Designing a minibinder against heme-degrading monooxygenase HmoA

A tryptophan lies among hydrophobic side chains at this site on the heme-degrading monooxygenase HmoA from Thermomonosporaceae, with a stretch rich in arginine nearby. The binder is a 65-residue miniprotein. All structures and effects described here are computed, not measured: each outcome reflects how a model rates a predicted interface.

Target sequence: MAQVKVSARDTSQRSEIRVLVYLREPEGERGVIAEAYGRARELLEGTPGLRGDQLLRSVTDPRRFTLVMEWESRRAYAAWEKAHRERGHRSPLRPYQDRERPGGHYEVFALAAGRTFRQGDAVGVSP

Starting binder sequence: MPELALRFLLAELAHALKSPEGRRAFARFMRREARNGRPGGPAGFRRRLARFLDELPFREDEIPF

Co-folded model of the target and the binder:
């Protein structure tokens, strides 16, 4: 097999990544996740390949939150994951990770389709 | 929020003890504590335990965050 034809790994390494970290606010501790997210953003600031992060709160269960991390590529996320697994700092959000969630406390997605409606967007408006 | 922090600290310890690596690291930490006489009493021990847990490598099955 020609070496050039094994680029499939390289192609998948360019896929944009969305990481969802599931969080749960303890009963009676209002506002602690929003506060912790503010501090966690300081840890994420300047991270190579991280295009953005958002904190979502469920409208149907207000104690459930999700941190969304937007990674420019799988390669960027993998590099970050590798570096932080051995020597990363614990985020202020770590105590609120929903470790009891049946599907686990986080999920990693490759962007399969989407569009952005931002000013001066780098990709076209579609679909 | 000392009460919430203690609960989370114990949850972190329980999580760390699920792996052989975590159990070995904790045993080393406890031996150091015994050698040093646990300065600062319970509050001192709690602070050092929190630092120990914060410095452990992340498990393979968790986001390193």
């Amino acid at each position: 097999m020609a070496q050039v034809k094994v680029s499939a790994r390289d192609t998948s390494q360019r896929s944009e990544i969305r990481v969802l970290v599931y969080l749960r606010e303890p009963e009676g501790e209002r506002g602690v996740i929003a506060e912790a997210y503010g501090r966690a953003r300081e840890l994420l600031e300047g991270t190579p390949g991280l295009r953005g992060d958002q904190l979502l709160r469920s409208v149907t269960d207000p104690r459930r939150f999700t941190l969304v991390m937007e990674w420019e590529s799988r390669r960027a996320y993998a590099a970050w994951e590798k570096a932080h697994r051995e020597r990363g700092h614990r985020s202020p959000l770590r105590p609120y990770q929903d470790r009891e969630r049946p599907g686990g406390h986080y999920e990693v997605f490759a962007l399969a389709a989407g569009r952005t409606f931002r000013q001066g967007d780098a990709v076209g408006v579609s679909p | 929020m000392p009460e919430l922090a203690l609960r989370f600290l114990l949850a972190e310890l329980a999580h760390a003890l699920k792996s052989p690596e975590g159990r070995r690291a904790f045993a080393r930490f406890m031996r150091r504590e015994a050698r040093n006489g646990r300065p600062g009493g319970p509050a001192g021990f709690r602070r050092r335990l929190a630092r120990f847990l914060d410095e452990l490598p992340f498990r393979e099955d968790e986001i390193p965050f």

At the start, the binder's first helix lies against target Arg94, Pro95, Tyr96 and Arg99. The end of its third helix and the tail that follows run past target Arg90 and Arg85 to that tryptophan, Trp80. Every substitution is in the binder, and each design is made from and compared with the template, meaning the best design so far.

1. What happens when Glu12Trp puts a large aromatic ring on the binder's first helix? The modelled interface improves. Glu12 forms salt bridges with target Arg94 and Arg99, whereas Trp12 lies against both arginines and Pro95. An indole can cover proline rings and arginine side chains, which may be worth more here than charge pairing. Other contacts shift too: binder Arg7 gains a salt bridge with target Glu100, while backbone hydrogen bonds from binder Leu53 and Phe58 disappear. This design becomes the template.

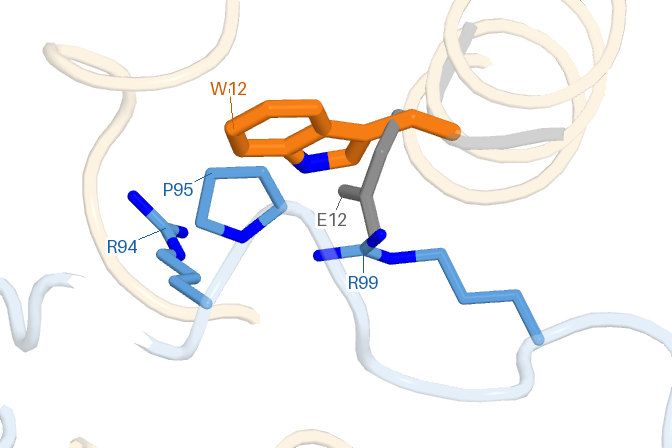
Glu12Trp beside target Arg94, Pro95 and Arg99, with the old binder laid onto the new pose, the old side chain gray, the new one orange and target residues blue. Each close-up shows one of several predicted models, with close polar atoms joined by dashes; the discussion ignores those that don't recur across predictions.

2. How does the design fare with Ala5Pro, in the loop before the first helix? Predicted affinity increases. Ala5 only grazes target Pro26, but Pro5 settles against it, although binder Ile63 loses contact with target Tyr77. Proline offers more nonpolar surface and restricts the backbone, and either property could help. Pro5 is carried forward.

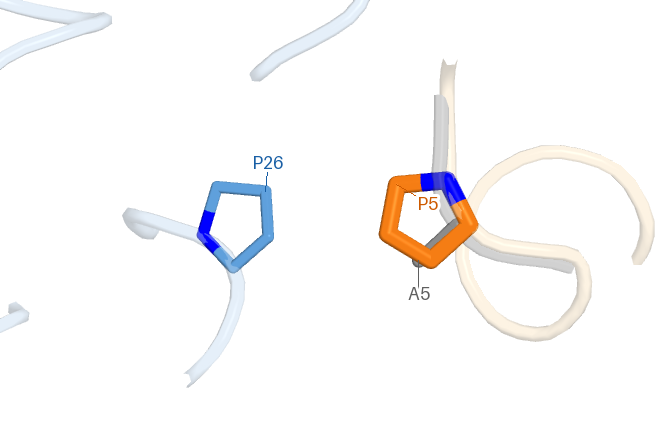
Ala5Pro next to target Pro26.

3. What comes of combining Asp54Asn, at the end of the third helix, with Phe58Tyr and Phe65Ile in the tail? The combination is favored by the calculation. Asn54 keeps the backbone hydrogen bonds to target Arg90 and Arg94. Tyr58 stays against those arginines, leaves His84 and Arg85, and adds a hydrogen bond to the backbone of Ser91, which phenylalanine's side chain cannot make. Ile65 trades target Ala40 for Val21, remains among Leu44, Leu67, Trp80 and Ser91, and bonds through its backbone to Gln97. Binder Glu62 also gains a salt bridge with target Arg99. The credit cannot be divided, and all three substitutions enter the template.

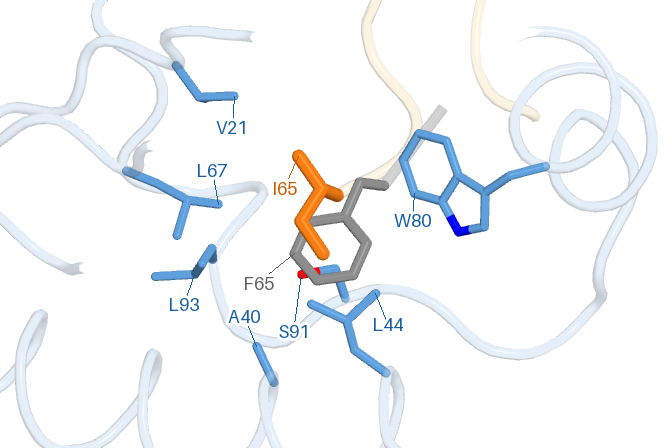
Phe65Ile among target Val21, Ala40, Leu44, Leu67, Trp80, Ser91 and Leu93.

4. What is the effect of Glu55His and Leu56Ile, where the third helix gives way to the tail? This design ranks lower. Glu55 and Leu56 both make backbone hydrogen bonds to target Arg90. His55 merely rests against that arginine, and Ile56 keeps only the bond to Arg94. Binder Asn54 and Tyr58 lose their hold on Arg90 as well. Removing a negative charge or branching a side chain near the backbone may unsettle this turn, but the two are not tested separately. The template stands.

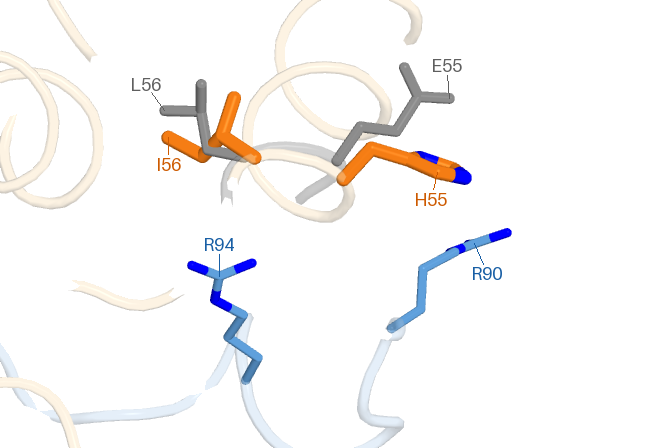
Glu55His and Leu56Ile near target Arg90 and Arg94.

5. Where do Pro5Tyr, Glu55Lys and Pro64Ile, spread along the binder, leave the design? The modelled interface deteriorates sharply. Tyr5 still meets target Pro26, Lys55 keeps the backbone bond to Arg90, and Ile64 retains Trp80, Glu81 and His84 while adding Arg85. Binder Met1 slips off target Pro95 and Ile63 off Trp80, but these changes hardly explain so large a drop. Losing two rigid prolines, or bringing a positive charge near arginines, might contribute. None of the three is kept.

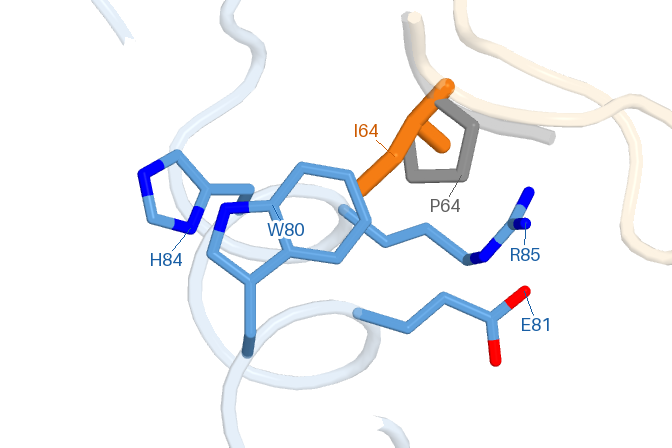
Pro64Ile beside target Trp80, Glu81, His84 and Arg85.

6. What does Asn54Ala do on its own at the end of the third helix? It is predicted to diminish binding. Ala54 retains the backbone hydrogen bond to target Arg94 but loses the one to Arg90, while binder Tyr58 gains a bond to the backbone of target His89. Alanine has the same backbone groups, so the effect is probably indirect: asparagine, like aspartate, often helps shape the end of a helix. Asn54 stays.

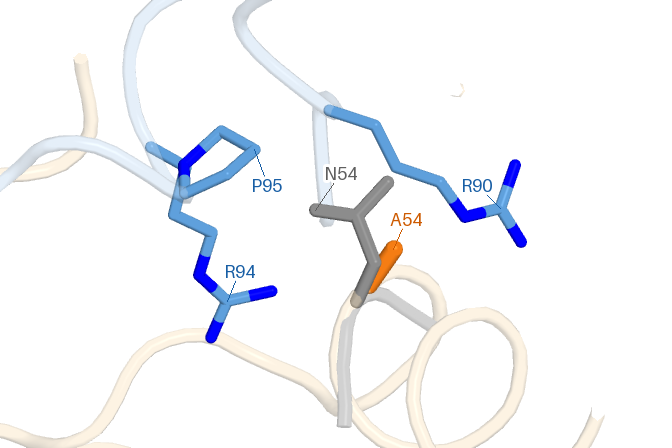
Asn54Ala with target Arg90, Arg94 and Pro95.

7. How does the calculation respond to Arg7Leu in the first helix? Predicted affinity decreases. Arg7 lies against target Glu100 and forms a salt bridge with it, despite sitting near the positive Arg24. Leu7 makes no lasting contact with the target. The salt bridge apparently outweighs any repulsion, and the template keeps its arginine.

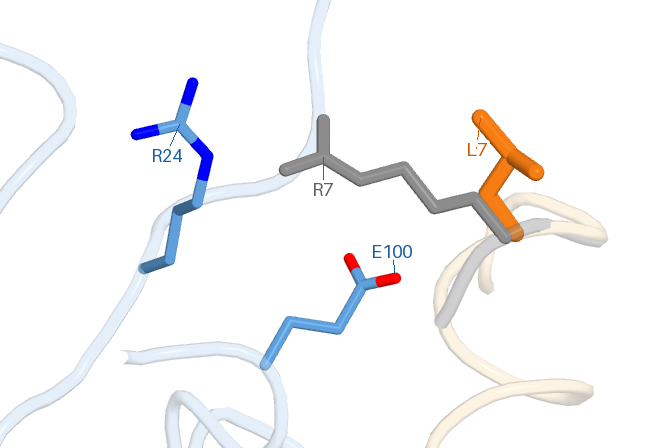
Arg7Leu near target Arg24 and Glu100.

8. What follows from Glu60Phe, midway along the tail? The substitution is disfavored by the calculation. Glu60 only brushes target Arg85 and Tyr106, and Phe60 finds no consistent partner. The surrounding chain rearranges: binder Tyr58 gains bonds to the backbone of target Arg85 and His89, but Asn54 and Leu56 lose theirs to Arg90, and Glu62 leaves His105. The ring seems to disturb the tail without finding a surface to cover. Glu60 is retained.

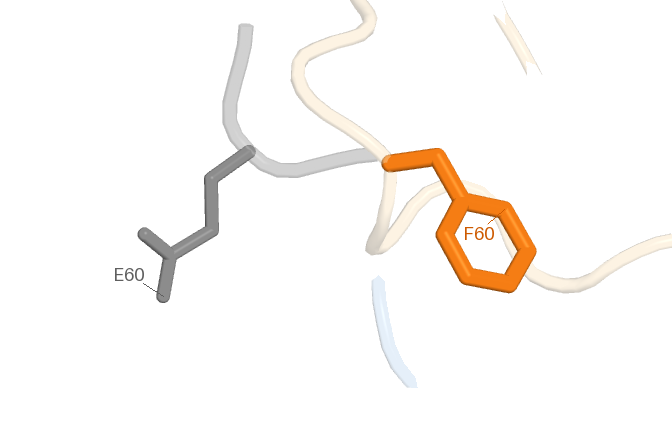
Glu60Phe, with the old binder laid onto the new pose and no target residue close enough to be drawn.

9. What happens when Phe8Met and Ala11Phe are made together in the first helix? The pair is predicted to boost binding. Phe8 touches target Arg24 and Pro26, whereas the slimmer Met8 keeps only Pro26. Ala11 reaches just Glu100, while Phe11 extends to Arg99 too. A ring against that arginine is a plausible gain, though neither substitution is isolated. Both join the template.

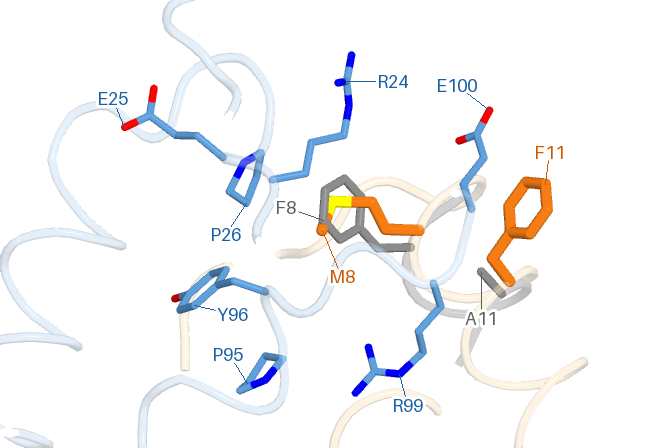
Phe8Met and Ala11Phe with target Arg24, Glu25, Pro26, Pro95, Tyr96, Arg99 and Glu100.

10. How does Ile65Leu, at the tip of the tail, compare? It ranks about level with the template. Leu65 keeps target Leu67, Trp80 and the backbone bond to Gln97, and exchanges Val21, Leu44 and Ser91 for Met69. This hydrophobic pocket seems to accept either shape at the same size. Ile65 remains.

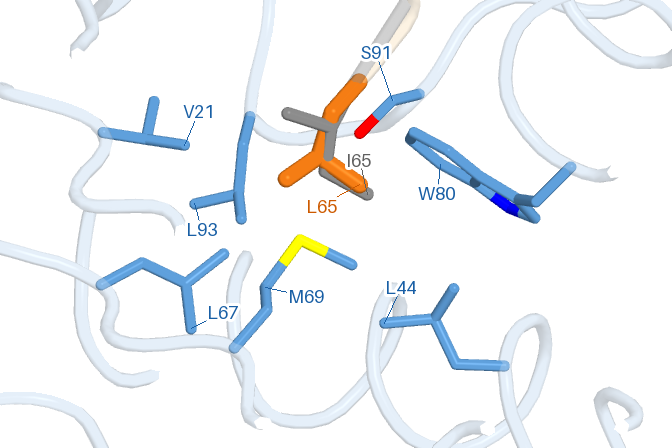
Ile65Leu among target Val21, Leu44, Leu67, Met69, Trp80, Ser91 and Leu93.

11. What difference does Phe11Tyr make in the first helix? Predicted affinity is essentially unchanged. Either ring lies against target Arg99 and Glu100, and the added hydroxyl makes no new bond, suggesting that the ring supplies the useful contact. The template keeps Phe11.

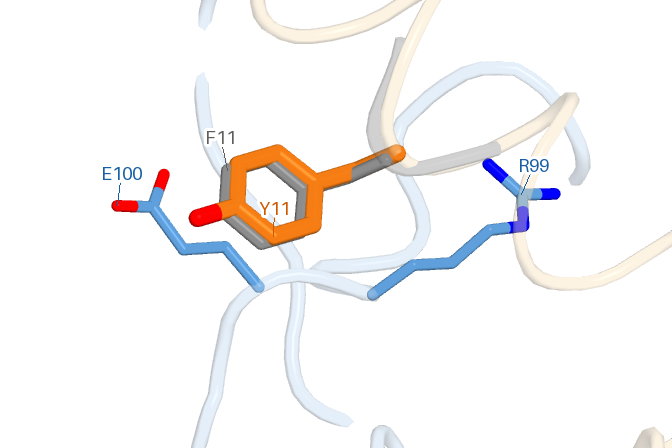
Phe11Tyr against target Arg99 and Glu100.

12. What is the result of Tyr58Glu with Ile65Ser, both in the tail? The design ranks far lower. Glu58 loses tyrosine's close contact with target Arg90 and Arg94 and its bond to Ser91, forming no salt bridge in return. Ser65 only skims the pocket that isoleucine fills and loses the bond to Gln97. Binder Leu53 and Pro57 also release target Arg94. Smaller, more polar side chains probably leave both surfaces poorly covered, although the share of each is unknown. Both substitutions are discarded.

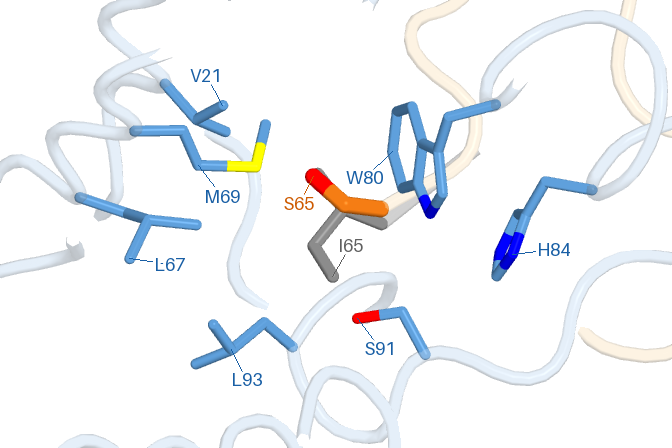
Ile65Ser among target Val21, Leu67, Met69, Trp80, His84, Ser91 and Leu93.

13. How does Arg59Leu affect the tail? The modelled interface is much the same. Both residues bond to target Arg85 through their own backbone, which likely explains why side chains so different can substitute for each other. Arg59 stays in place.

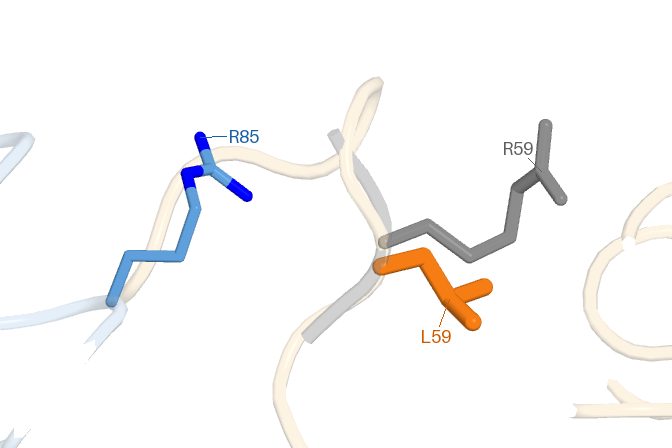
Arg59Leu beside target Arg85.

14. What do Pro5Phe and Trp12Gln do together in the binder's N-terminal segment? Predicted affinity decreases steeply. Phe5 makes only glancing contact with target Pro26, and Gln12 keeps Arg99 but loses tryptophan's contact with Arg94 and Pro95. Binder Met1, Pro2 and Leu4 also lose contacts with target Pro95 or Tyr96, and new ones from Met8, Asn54 and Tyr58 evidently do not compensate. This design alone cannot apportion the loss, and the template is unchanged.

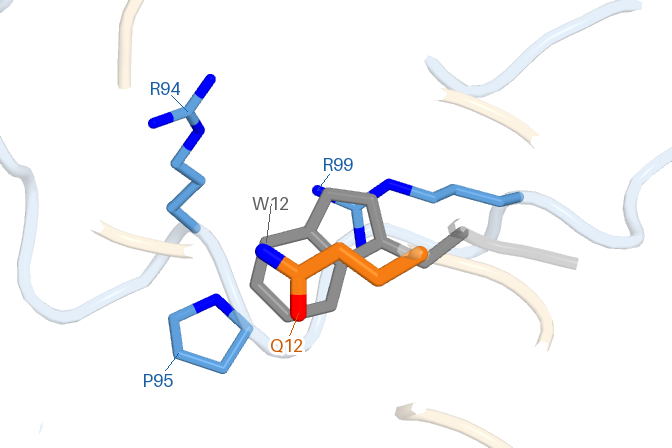
Trp12Gln near target Arg94, Pro95 and Arg99.

15. What about Pro2Val, near the binder's N-terminus? The calculation shows no clear preference. Valine meets target Glu29, Val32 and Tyr96 just as proline does, so a small nonpolar side chain appears sufficient. Pro2 is retained.

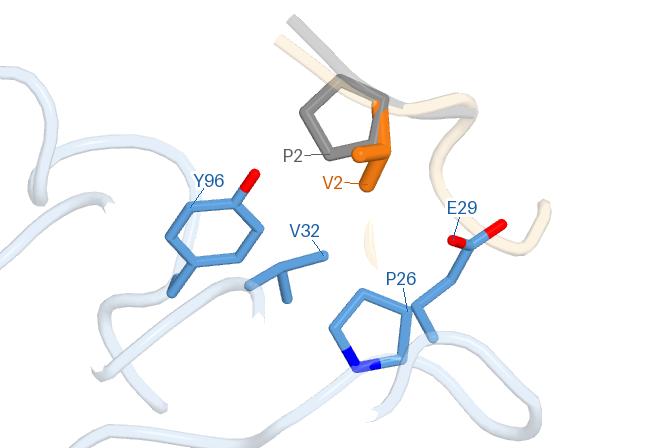
Pro2Val with target Pro26, Glu29, Val32 and Tyr96.

16. How does Trp12Gln fare by itself? It is strongly disfavored by the calculation. Gln12 touches target Arg99 and hydrogen-bonds to the backbone of Pro95, but no longer covers Arg94 and Pro95, and binder Leu53 loses its bond to Arg94. This substitution is thus enough for a large drop without Pro5Phe. Since both glutamate and glutamine trail tryptophan, broad ring contact seems more valuable here than polar bonds. Trp12 stays.

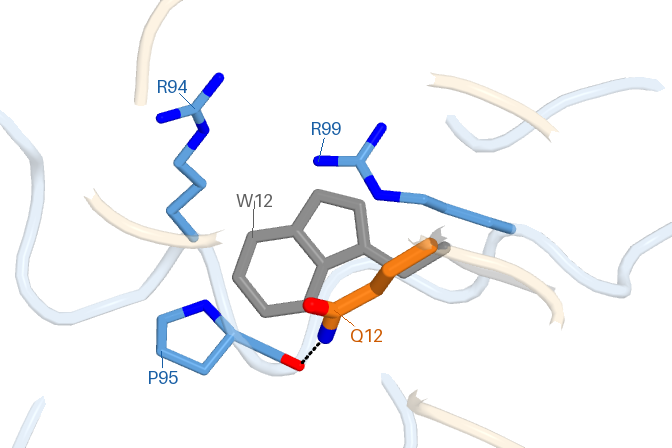
Trp12Gln as a single substitution, with target Arg94, Pro95 and Arg99.

17. What happens with Glu62Leu in the tail? The modelled interface deteriorates greatly. Leu62 keeps the backbone bond to target Arg85 and the contact with His105, and it touches Arg99, but glutamate's salt bridges with Arg94 and Arg99 are gone. Binder Ile63 also loses target Trp80 and its bond to His105. A negative charge between the arginines probably holds the tail in position, so the template keeps Glu62.

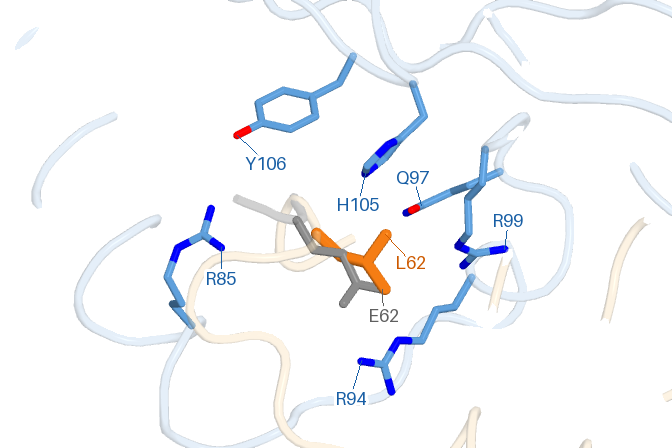
Glu62Leu among target Arg85, Arg94, Gln97, Arg99, His105 and Tyr106.

The best design overall is design 9, which carries Ala5Pro, Phe8Met, Ala11Phe, Glu12Trp, Asp54Asn, Phe58Tyr and Phe65Ile. It ranks far higher than the starting binder and its interface is predicted with confidence, though real binding is untested.

Final binder sequence: MPELPLRMLLFWLAHALKSPEGRRAFARFMRREARNGRPGGPAGFRRRLARFLNELPYREDEIPI

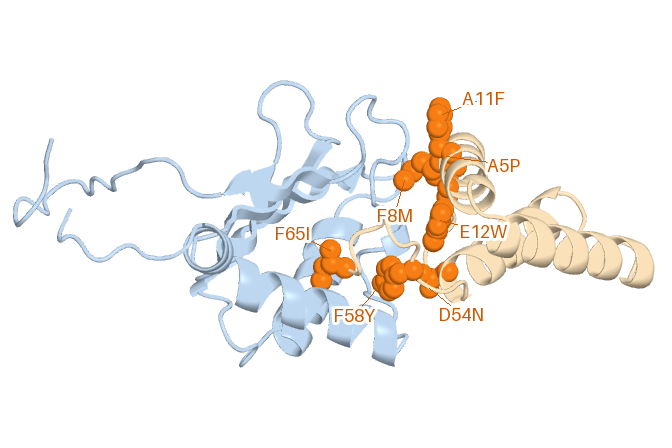
The whole final complex, with the target pale blue, the binder pale orange and side chains that differ from the start shown as orange spheres.

The predictions favor a binder that gives target Arg94 and Arg99 both an aromatic ring and a negative charge, from different positions: tryptophan at binder position 12, also covering target Pro95, and glutamate at 62. Toward the N-terminus, they favor proline at 5 against target Pro26 and arginine at 7 for Glu100. Phenylalanine or tyrosine serves equally at 11, alongside methionine at 8.

Farther along the binder, the favored designs have asparagine at 54, tyrosine at 58 against target Arg90 and Arg94, and isoleucine or leucine at 65 in the pocket by Leu67 and Trp80, though the evidence for tyrosine comes only from combined substitutions. Positions 2 and 59 tolerate the replacements tried. The predictions argue against glutamine or glutamate at 12, leucine at 7 or 62, alanine at 54 and phenylalanine at 60. They also disfavor combinations that rework the turn at 55 and 56, remove the prolines at 5 and 64, or put smaller polar side chains at 58 and 65.